Q: The target is an SH3 domain-containing protein from Actinomadura, and the binder is a nanobody. Both chains are numbered sequentially.
Target: MKTWQTAALAVPLITFSMLAPAQAEASQTARPRPVHTCRWNVIRVHDHHVLRVRTGPGRRFRVVGHLRHDARRVPGDCRKSRHGWVYLHRPKGWADGHFLRKVR
Starting design, the first baseline: QVQLQESGGGSVQAGGSLRLSCVASGSIDNIGMMDWYRQAPGKQRELVAGIFYYGQTRYGDFVKGRFTISRDNAKNTVYLQMDSLKPEDTAVYYCAAIYGDDGDIAPIYWGHGTQVTVSS

Predicted starting complex, target first:
């Protein structure tokens, strides 16, 4: 009976958006840097499985998407987070970099 | 294990509408997300829409408001309402169930698919 439950749970107010404006602190001569997008292939995920995409860089963060085991050239940030997570642009969210390989 | 049965596919003219259904049965207690994917000949399977156990929805970029995913918990059924259909929407549409919310990878189970054909 409970195959899906709408969890009307309060989403934590803390979002990752608090960090994006840090670039607004650029000095008088700073210009917007070009958006750096890299491409990533999913690796080390067997067929019949998917790679989770989360709201933040860690397993404690809520799942917001998935990538197929054979997904290729997924757009994302070029740098991994401190703990090895990659911010993906499509879908938007974080995935564990252990399962991603940067490609040209 | 879960069993997924799609229905509601068929042929429609461009601009028309279809409603797909996916009934889940079997081991359904730990499903974290139900998705619709599609695959056209010669193309990779791509996400159309998904609905999480907490109710949030997600759509592929190409959908842009034309499709709506919803669910009926009493019937263990997920729906895909497809409006303003275009010939490029022609594909086999698959229901998928993705288990759990822990770890980095998750098992995914697929239905058999239902054909949608949109003629100009």
């Amino acid at each position: 009976m409970k195959t899906w439950q709408t969890a009307a749970l309060a989403v934590p107010l803390i979002t990752f958006s608090m960090l994006a404006p840090a670039q607004a602190e650029a000095s008088q001569t700073a210009r917007p840097r070009p958006v750096h997008t890299c491409r990533w292939n999913v690796i080390r995920v067997h067929d019949h499985h998917v790679l989770r995409v989360r709201t933040g860089p860690g397993r404690r963060f809520r799942v917001v998407g998935h990538l197929r085991h054979d997904a290729r050239r997924v757009p994302g940030d070029c740098r991994k987070s401190r703990h090895g997570w990659v911010y993906l642009h499509r879908p938007k969210g974080w995935a564990d970099g252990h399962f991603l390989r940067k490609v040209r | 294990q879960v069993q997924l049965q799609e229905s509601g596919g068929g042929s429609v003219q461009a601009g028309g509408s279809l409603r797909l259904s996916c009934v889940a049965s079997g081991s359904i207690d730990n499903i974290g997300m139900m998705d619709w994917y599609r695959q056209a000949p010669g193309k990779q399977r791509e996400l159309v829409a998904g609905i999480f156990y907490y109710g949030q929805t997600r759509y592929g970029d190409f959908v842009k408001g034309r499709f709506t995913i919803s669910r009926d918990n009493a019937k263990n059924t997920v729906y895909l309402q497809m409006d303003s259909l275009k010939p490029e929407d022609t594909a086999v549409y698959y229901c998928a169930a993705i288990y759990g919310d822990d770890g980095d990878i998750a098992p995914i189970y697929w239905g058999h698919g239902t054909q949608v054909t949109v003629s100009s």
How does the binder sit before any edit?

A: Everything here, poses and outcomes alike, is computed; nothing has been measured. In the model, CDR3 runs along the target strand from H49 to R54. The binder's D104, A106 and I108 pair backbone to backbone with the target's R52, V50 and H48. D104 also forms a salt bridge with R59, though it lies close to the like-charged D96. I105 packs among V45, H49, L51 and F99. In CDR2, F52 packs on V63 and V64, while Y54 covers R62 and its side chain hydrogen-bonds to the backbone of V63. M33 in CDR1 rests on H66, and framework D61 forms a salt bridge with R90.

Q: What's the predicted binding outcome of G to S at position 100, in CDR3?

A: A reduction, so G100 stays. The backbone of G100 hydrogen-bonds to the target's R52, whereas S100 only grazes that arginine. Y54 also loses its packing on R62 and its hydrogen bond to V63. The added side chain may be disturbing a spot that suits glycine.

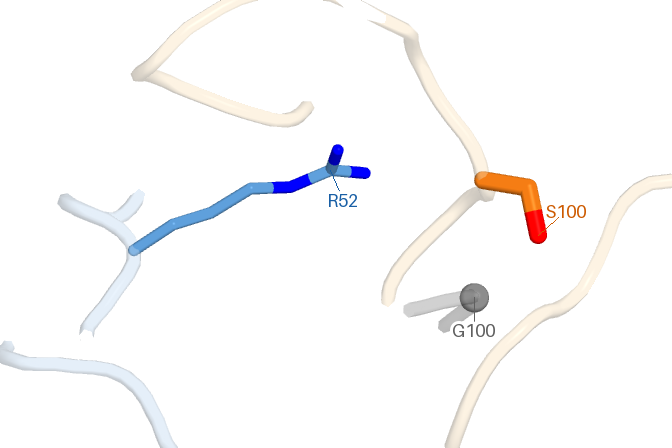
G100S in close-up, with the old residue in gray, the new one in orange and the target's R52 in blue. The close-ups each come from a single predicted structure, whose polar contacts are dashed; a bond that most other predictions lack is treated as absent in the text.

Q: Assume I to T at position 105 were introduced, in the middle of the CDR3 contact. Is binding to the target predicted to drop?

A: No, it's predicted to stay level, and the baseline is unchanged. I105 packs on V45, H49, L51 and F99. T105 keeps V45 and F99, gives up L51, and hydrogen-bonds to H49. A polar contact probably makes up for the lost greasy surface.

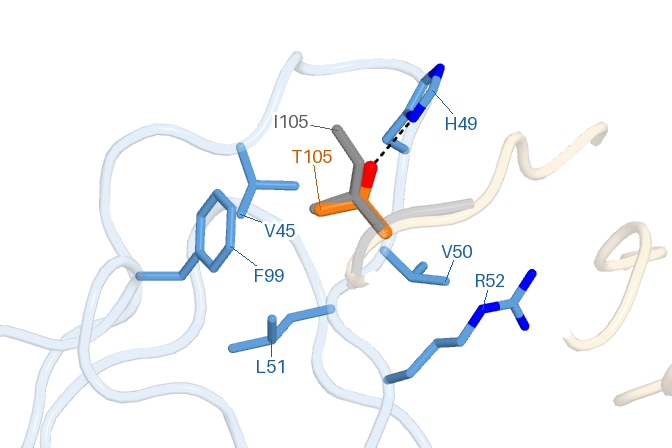
I105T beside the target's V45, H49, V50, L51, R52 and F99.

Q: For the panel I'm working through, does pairing G to I at position 103 with I to V at position 105 make the binder stick better?

A: No, it makes predicted binding much worse, and neither edit is kept. The whole pose shifts. I103 keeps a backbone hydrogen bond to R54 but loses the one to R52, and V105 no longer packs on L51. D104 gains a salt bridge with R54 yet comes off F99. The variant can't say which edit does the harm.

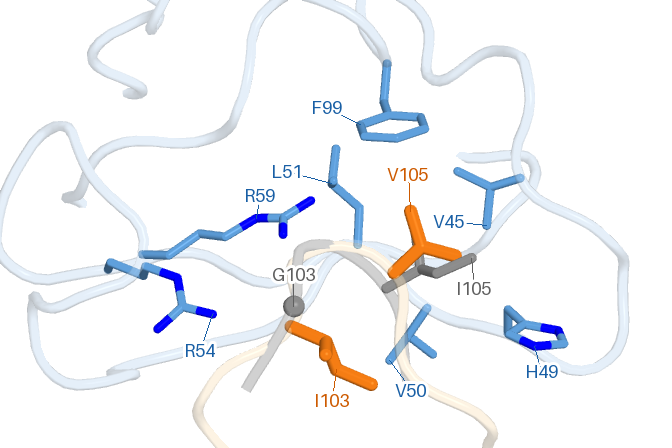
G103I and I105V with the target's V45, H49, V50, L51, R54, R59 and F99.

Q: What's the predicted binding outcome of D to P at position 102, in CDR3?

A: A reduction; D102 remains. Its backbone hydrogen bond to R52 is replaced by one from P102 to R54, so a contact survives. What disappears is a negative charge beside a group of target arginines, a likely reason for the loss.

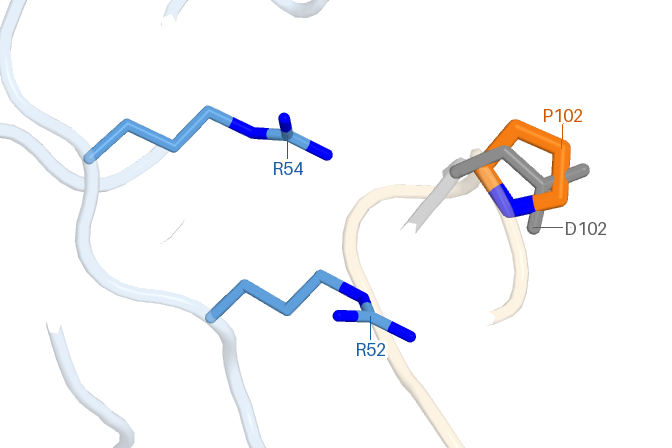
D102P near the target's R52 and R54.

Q: Assume G to D at position 103 were introduced. Is binding to the target predicted to drop?

A: Yes, it's predicted to drop, and the baseline keeps G103. The backbone hydrogen bonds to R52 and R54 are the same before and after, so the contacts don't explain the result. An extra acid near arginines is evidently not an automatic gain.

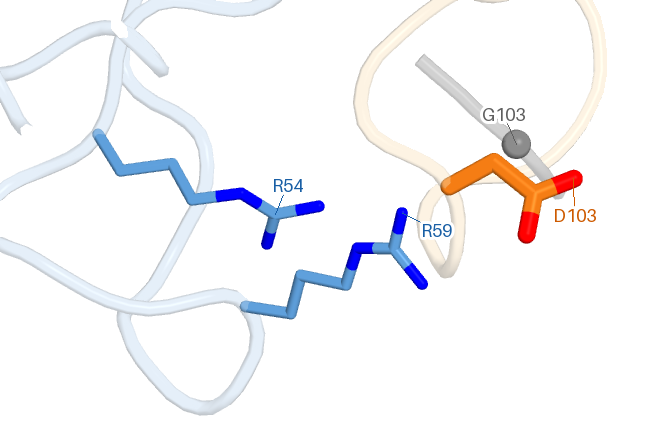
G103D with the target's R54 and R59.

Q: Does Q to L at position 56, in CDR2, make the binder stick better to the target?

A: Yes, it improves predicted binding, and L56 joins the baseline. Q56 has no lasting contact with the target, while L56 lightly touches V64. Swapping a polar side chain for a greasy one next to a valine is a plausible source of the gain, though the new contact is slim.

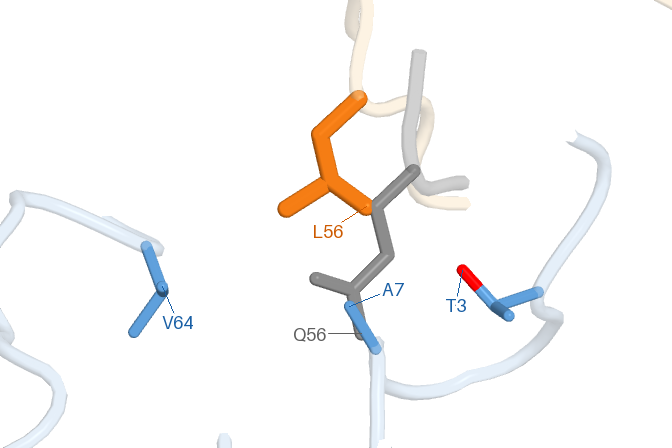
Q56L with the target's T3, A7 and V64.

Q: With L56 in the baseline, what's the predicted binding outcome of L to I at the same position?

A: A reduction, so L56 stays. I56 loses the light touch on V64. The two side chains are equally greasy, so shape is the likelier difference: isoleucine branches closer to the backbone and may not reach as well.

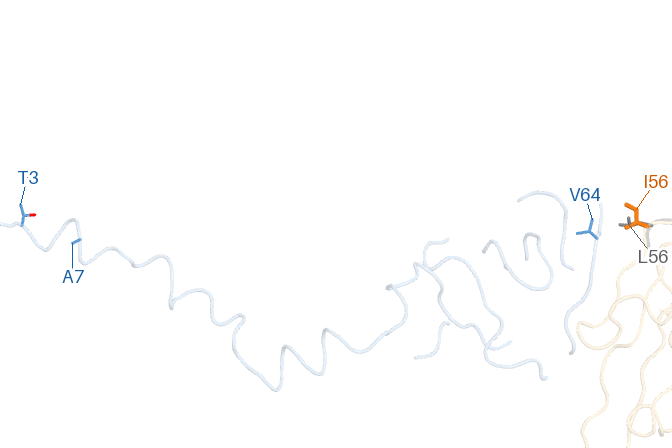
L56I with the target's T3, A7 and V64.

Q: Assume M to L at position 33 and Y to M at position 54 were introduced together. Is binding to the target predicted to drop?

A: Yes, and by a large margin; both edits are dropped. L33 still packs on H66, as M33 does. M54, however, has none of Y54's packing on R62 or its hydrogen bond to the backbone of V63, and the pose shifts. The contacts point towards position 54, but the edits aren't separated here.

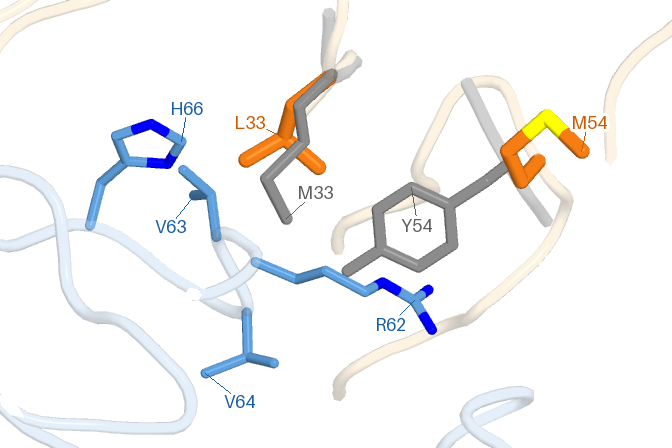
M33L and Y54M near the target's R62, V63, V64 and H66.

Q: Does M to E at position 33, in CDR1, make the binder stick better?

A: Yes, binding is predicted to improve, and E33 enters the baseline alongside L56. M33 packs on H66; E33 hydrogen-bonds to it instead. An acidic, polar side chain probably suits a histidine better than a greasy one does. I105 loses its packing on H49 in the new pose, without cancelling the gain.

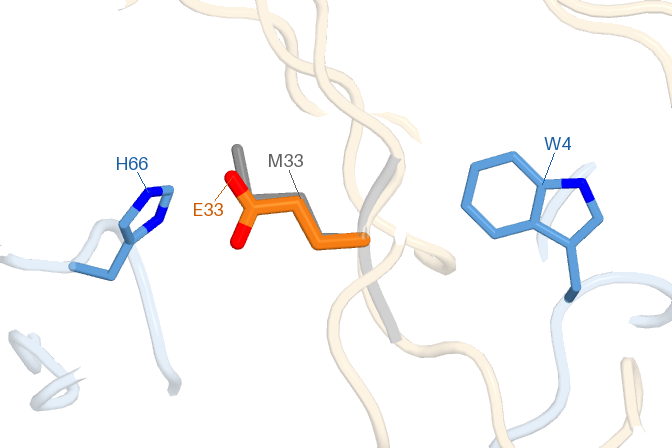
M33E with the target's W4 and H66, the old binder laid onto the new pose.

Q: What's the predicted outcome of N to S at position 30, in CDR1, combined with I to T at position 105?

A: No meaningful shift, so neither is carried forward. S30 brushes T3, which N30 doesn't contact. T105 again trades packing on L51 for a hydrogen bond to H49. D29 and Y53 pick up T3, while D101 and D102 lose backbone hydrogen bonds to R54 and R52. Gains and losses may simply offset.

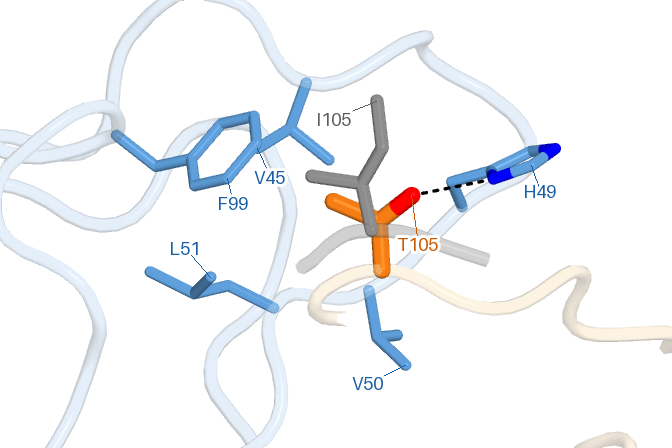
The I105T part of the pair, with the target's V45, H49, V50, L51 and F99.

Q: Assume G to L at position 100 and D to S at position 102 were introduced. Is binding to the target predicted to drop?

A: Yes, predicted to drop, and the baseline stands. L100 and S102 make only glancing contact, L100 with R52 and S102 with R54 and R59, in place of backbone hydrogen bonds to R52. D101 loses its bond to R54 too. The pair removes a negative charge near arginines, but the blame can't be divided between the edits.

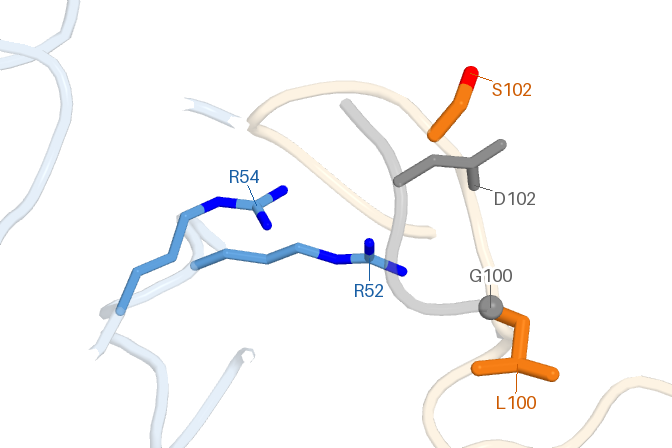
G100L and D102S with the target's R52 and R54.

Q: Now that the baseline holds L56 and E33, does G to S at position 100 make the binder stick better?

A: No, it makes predicted binding worse, as it does in the starting design. S100 only skims K2 and R52. D101 switches its backbone hydrogen bond from R54 to R52, D102 loses its own to R52, and I105 regains H49. Glycine still looks preferable here.

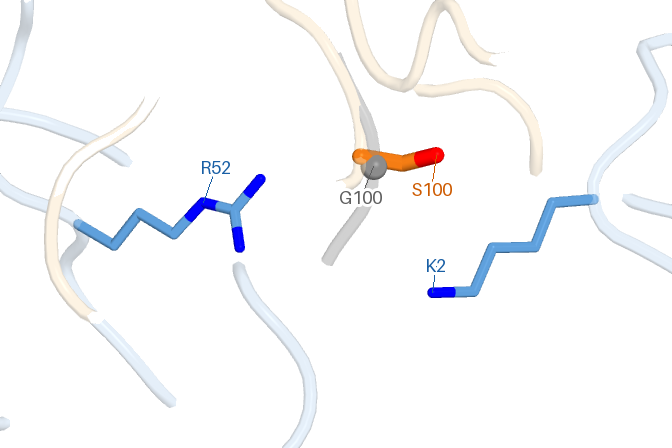
G100S in the newer baseline, with the target's K2 and R52.

Q: What's the predicted binding outcome of G to W at position 100?

A: A large reduction; G100 is retained. W100 packs on V63, and D104 gains a salt bridge with R54, but the backbone hydrogen bonds from G100 and D102 to R52 and from D101 to R54 all go. The bulk of tryptophan probably forces the loop to rearrange.

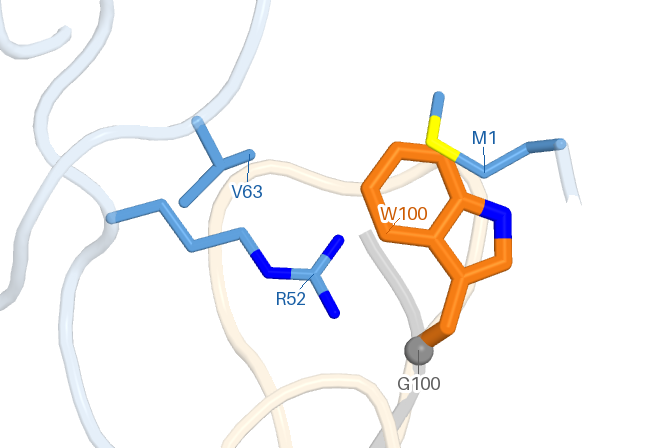
G100W with the target's M1, R52 and V63.

Q: Assume Y to R at position 54, in CDR2, were introduced. Is binding to the target predicted to drop?

A: Yes, steeply, so Y54 stays. R54 of the binder holds on to neither the packing on the target's R62 nor the hydrogen bond to V63, and the pose shifts. Placing a positive charge where the target is already positive is a likely cause. D101 gains a salt bridge with R52, which doesn't rescue the variant.

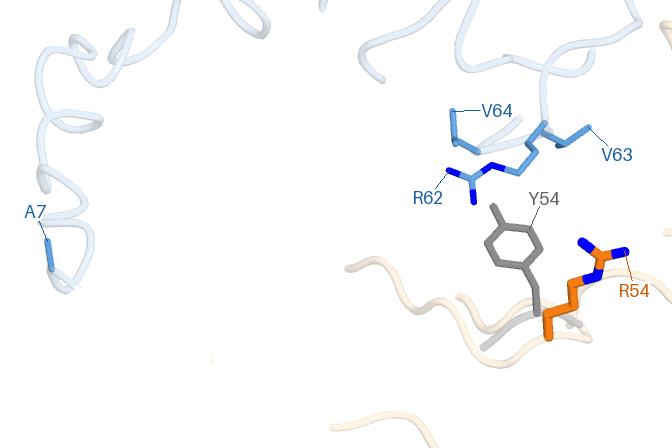
Y54R with the target's A7, R62, V63 and V64.

Q: Does R to I at position 58, in CDR2, together with I to T at position 105, make the binder stick better?

A: Yes, it improves predicted binding, and both edits enter the baseline. R58 packs on G65 and hydrogen-bonds to H66, while I58 only brushes V64. T105 again hydrogen-bonds to H49 and leaves L51. D29 and Y53 gain T3, and N73 hydrogen-bonds to W4, though several CDR3 backbone bonds to R52 and R54 are lost. Removing a positive charge may help against such an arginine-rich target, but R58I is never tested alone.

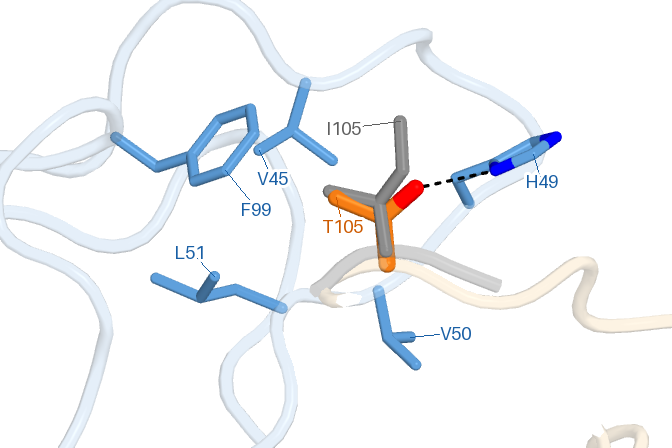
The I105T part of the pair, with the target's V45, H49, V50, L51 and F99.

Q: What's the predicted binding outcome of I to V at position 28, in CDR1?

A: No meaningful shift, so I28 stays. Both side chains lightly touch W4 and Q5, and they are similar in size and greasiness.

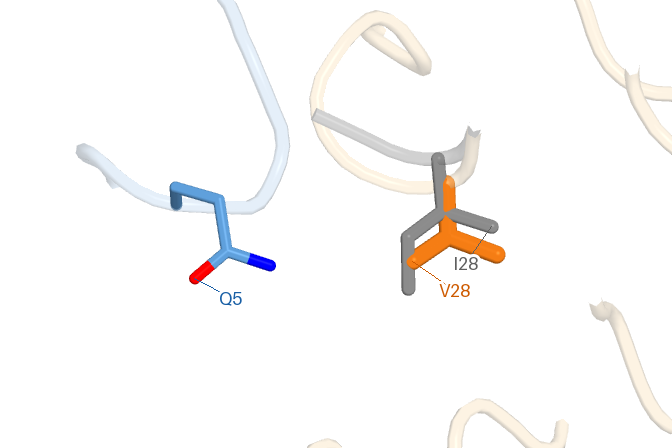
I28V beside the target's Q5.

Q: Which design is the overall best, and how does it differ from the start?

A: It is the baseline carrying Q56L, M33E, R58I and I105T, predicted to bind far better than the starting design.
Final design: QVQLQESGGGSVQAGGSLRLSCVASGSIDNIGEMDWYRQAPGKQRELVAGIFYYGLTIYGDFVKGRFTISRDNAKNTVYLQMDSLKPEDTAVYYCAAIYGDDGDTAPIYWGHGTQVTVSS
Its modelled interface keeps the CDR3 strand pairing and adds a cluster around the target's W4, with I31, M34, I51, Y53, R71 and V78 packing there. D101 now forms a salt bridge with R52.

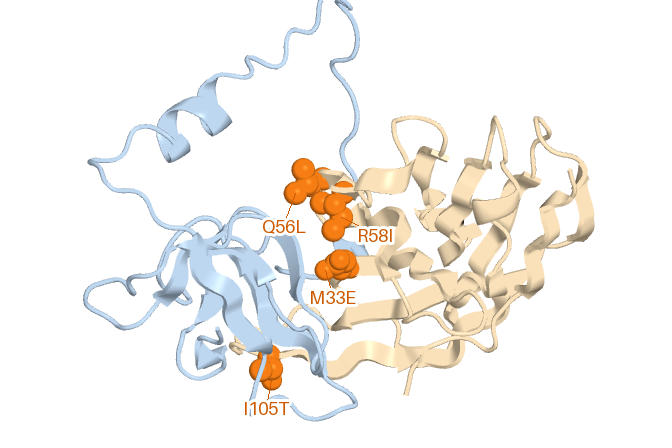
The whole final complex, with the target in pale blue, the binder in pale orange and the side chains that differ from the start as orange spheres.

Q: What does this target want from a binder?

A: The predictions favor a CDR3 that pairs with the strand from H48 to R52 and brings acids to the arginines around it. D104 meets R59, and both variants that lose D102 fare worse, one of them alongside a second edit. More acid isn't always better, since G103D also loses ground. Position 100 favors glycine: serine, tryptophan and, in a pair, leucine all do worse. Position 105 accepts isoleucine or threonine.

In CDR2, position 54 favors tyrosine, an aromatic that can also hydrogen-bond, over arginine and probably methionine. Position 56 favors leucine over glutamine or isoleucine, beside V64. At position 33, glutamate suits H66 better than methionine does. At position 58, isoleucine may be better than arginine, although that rests on a paired variant. The things to avoid are added positive charge near R62 and bulk at position 100.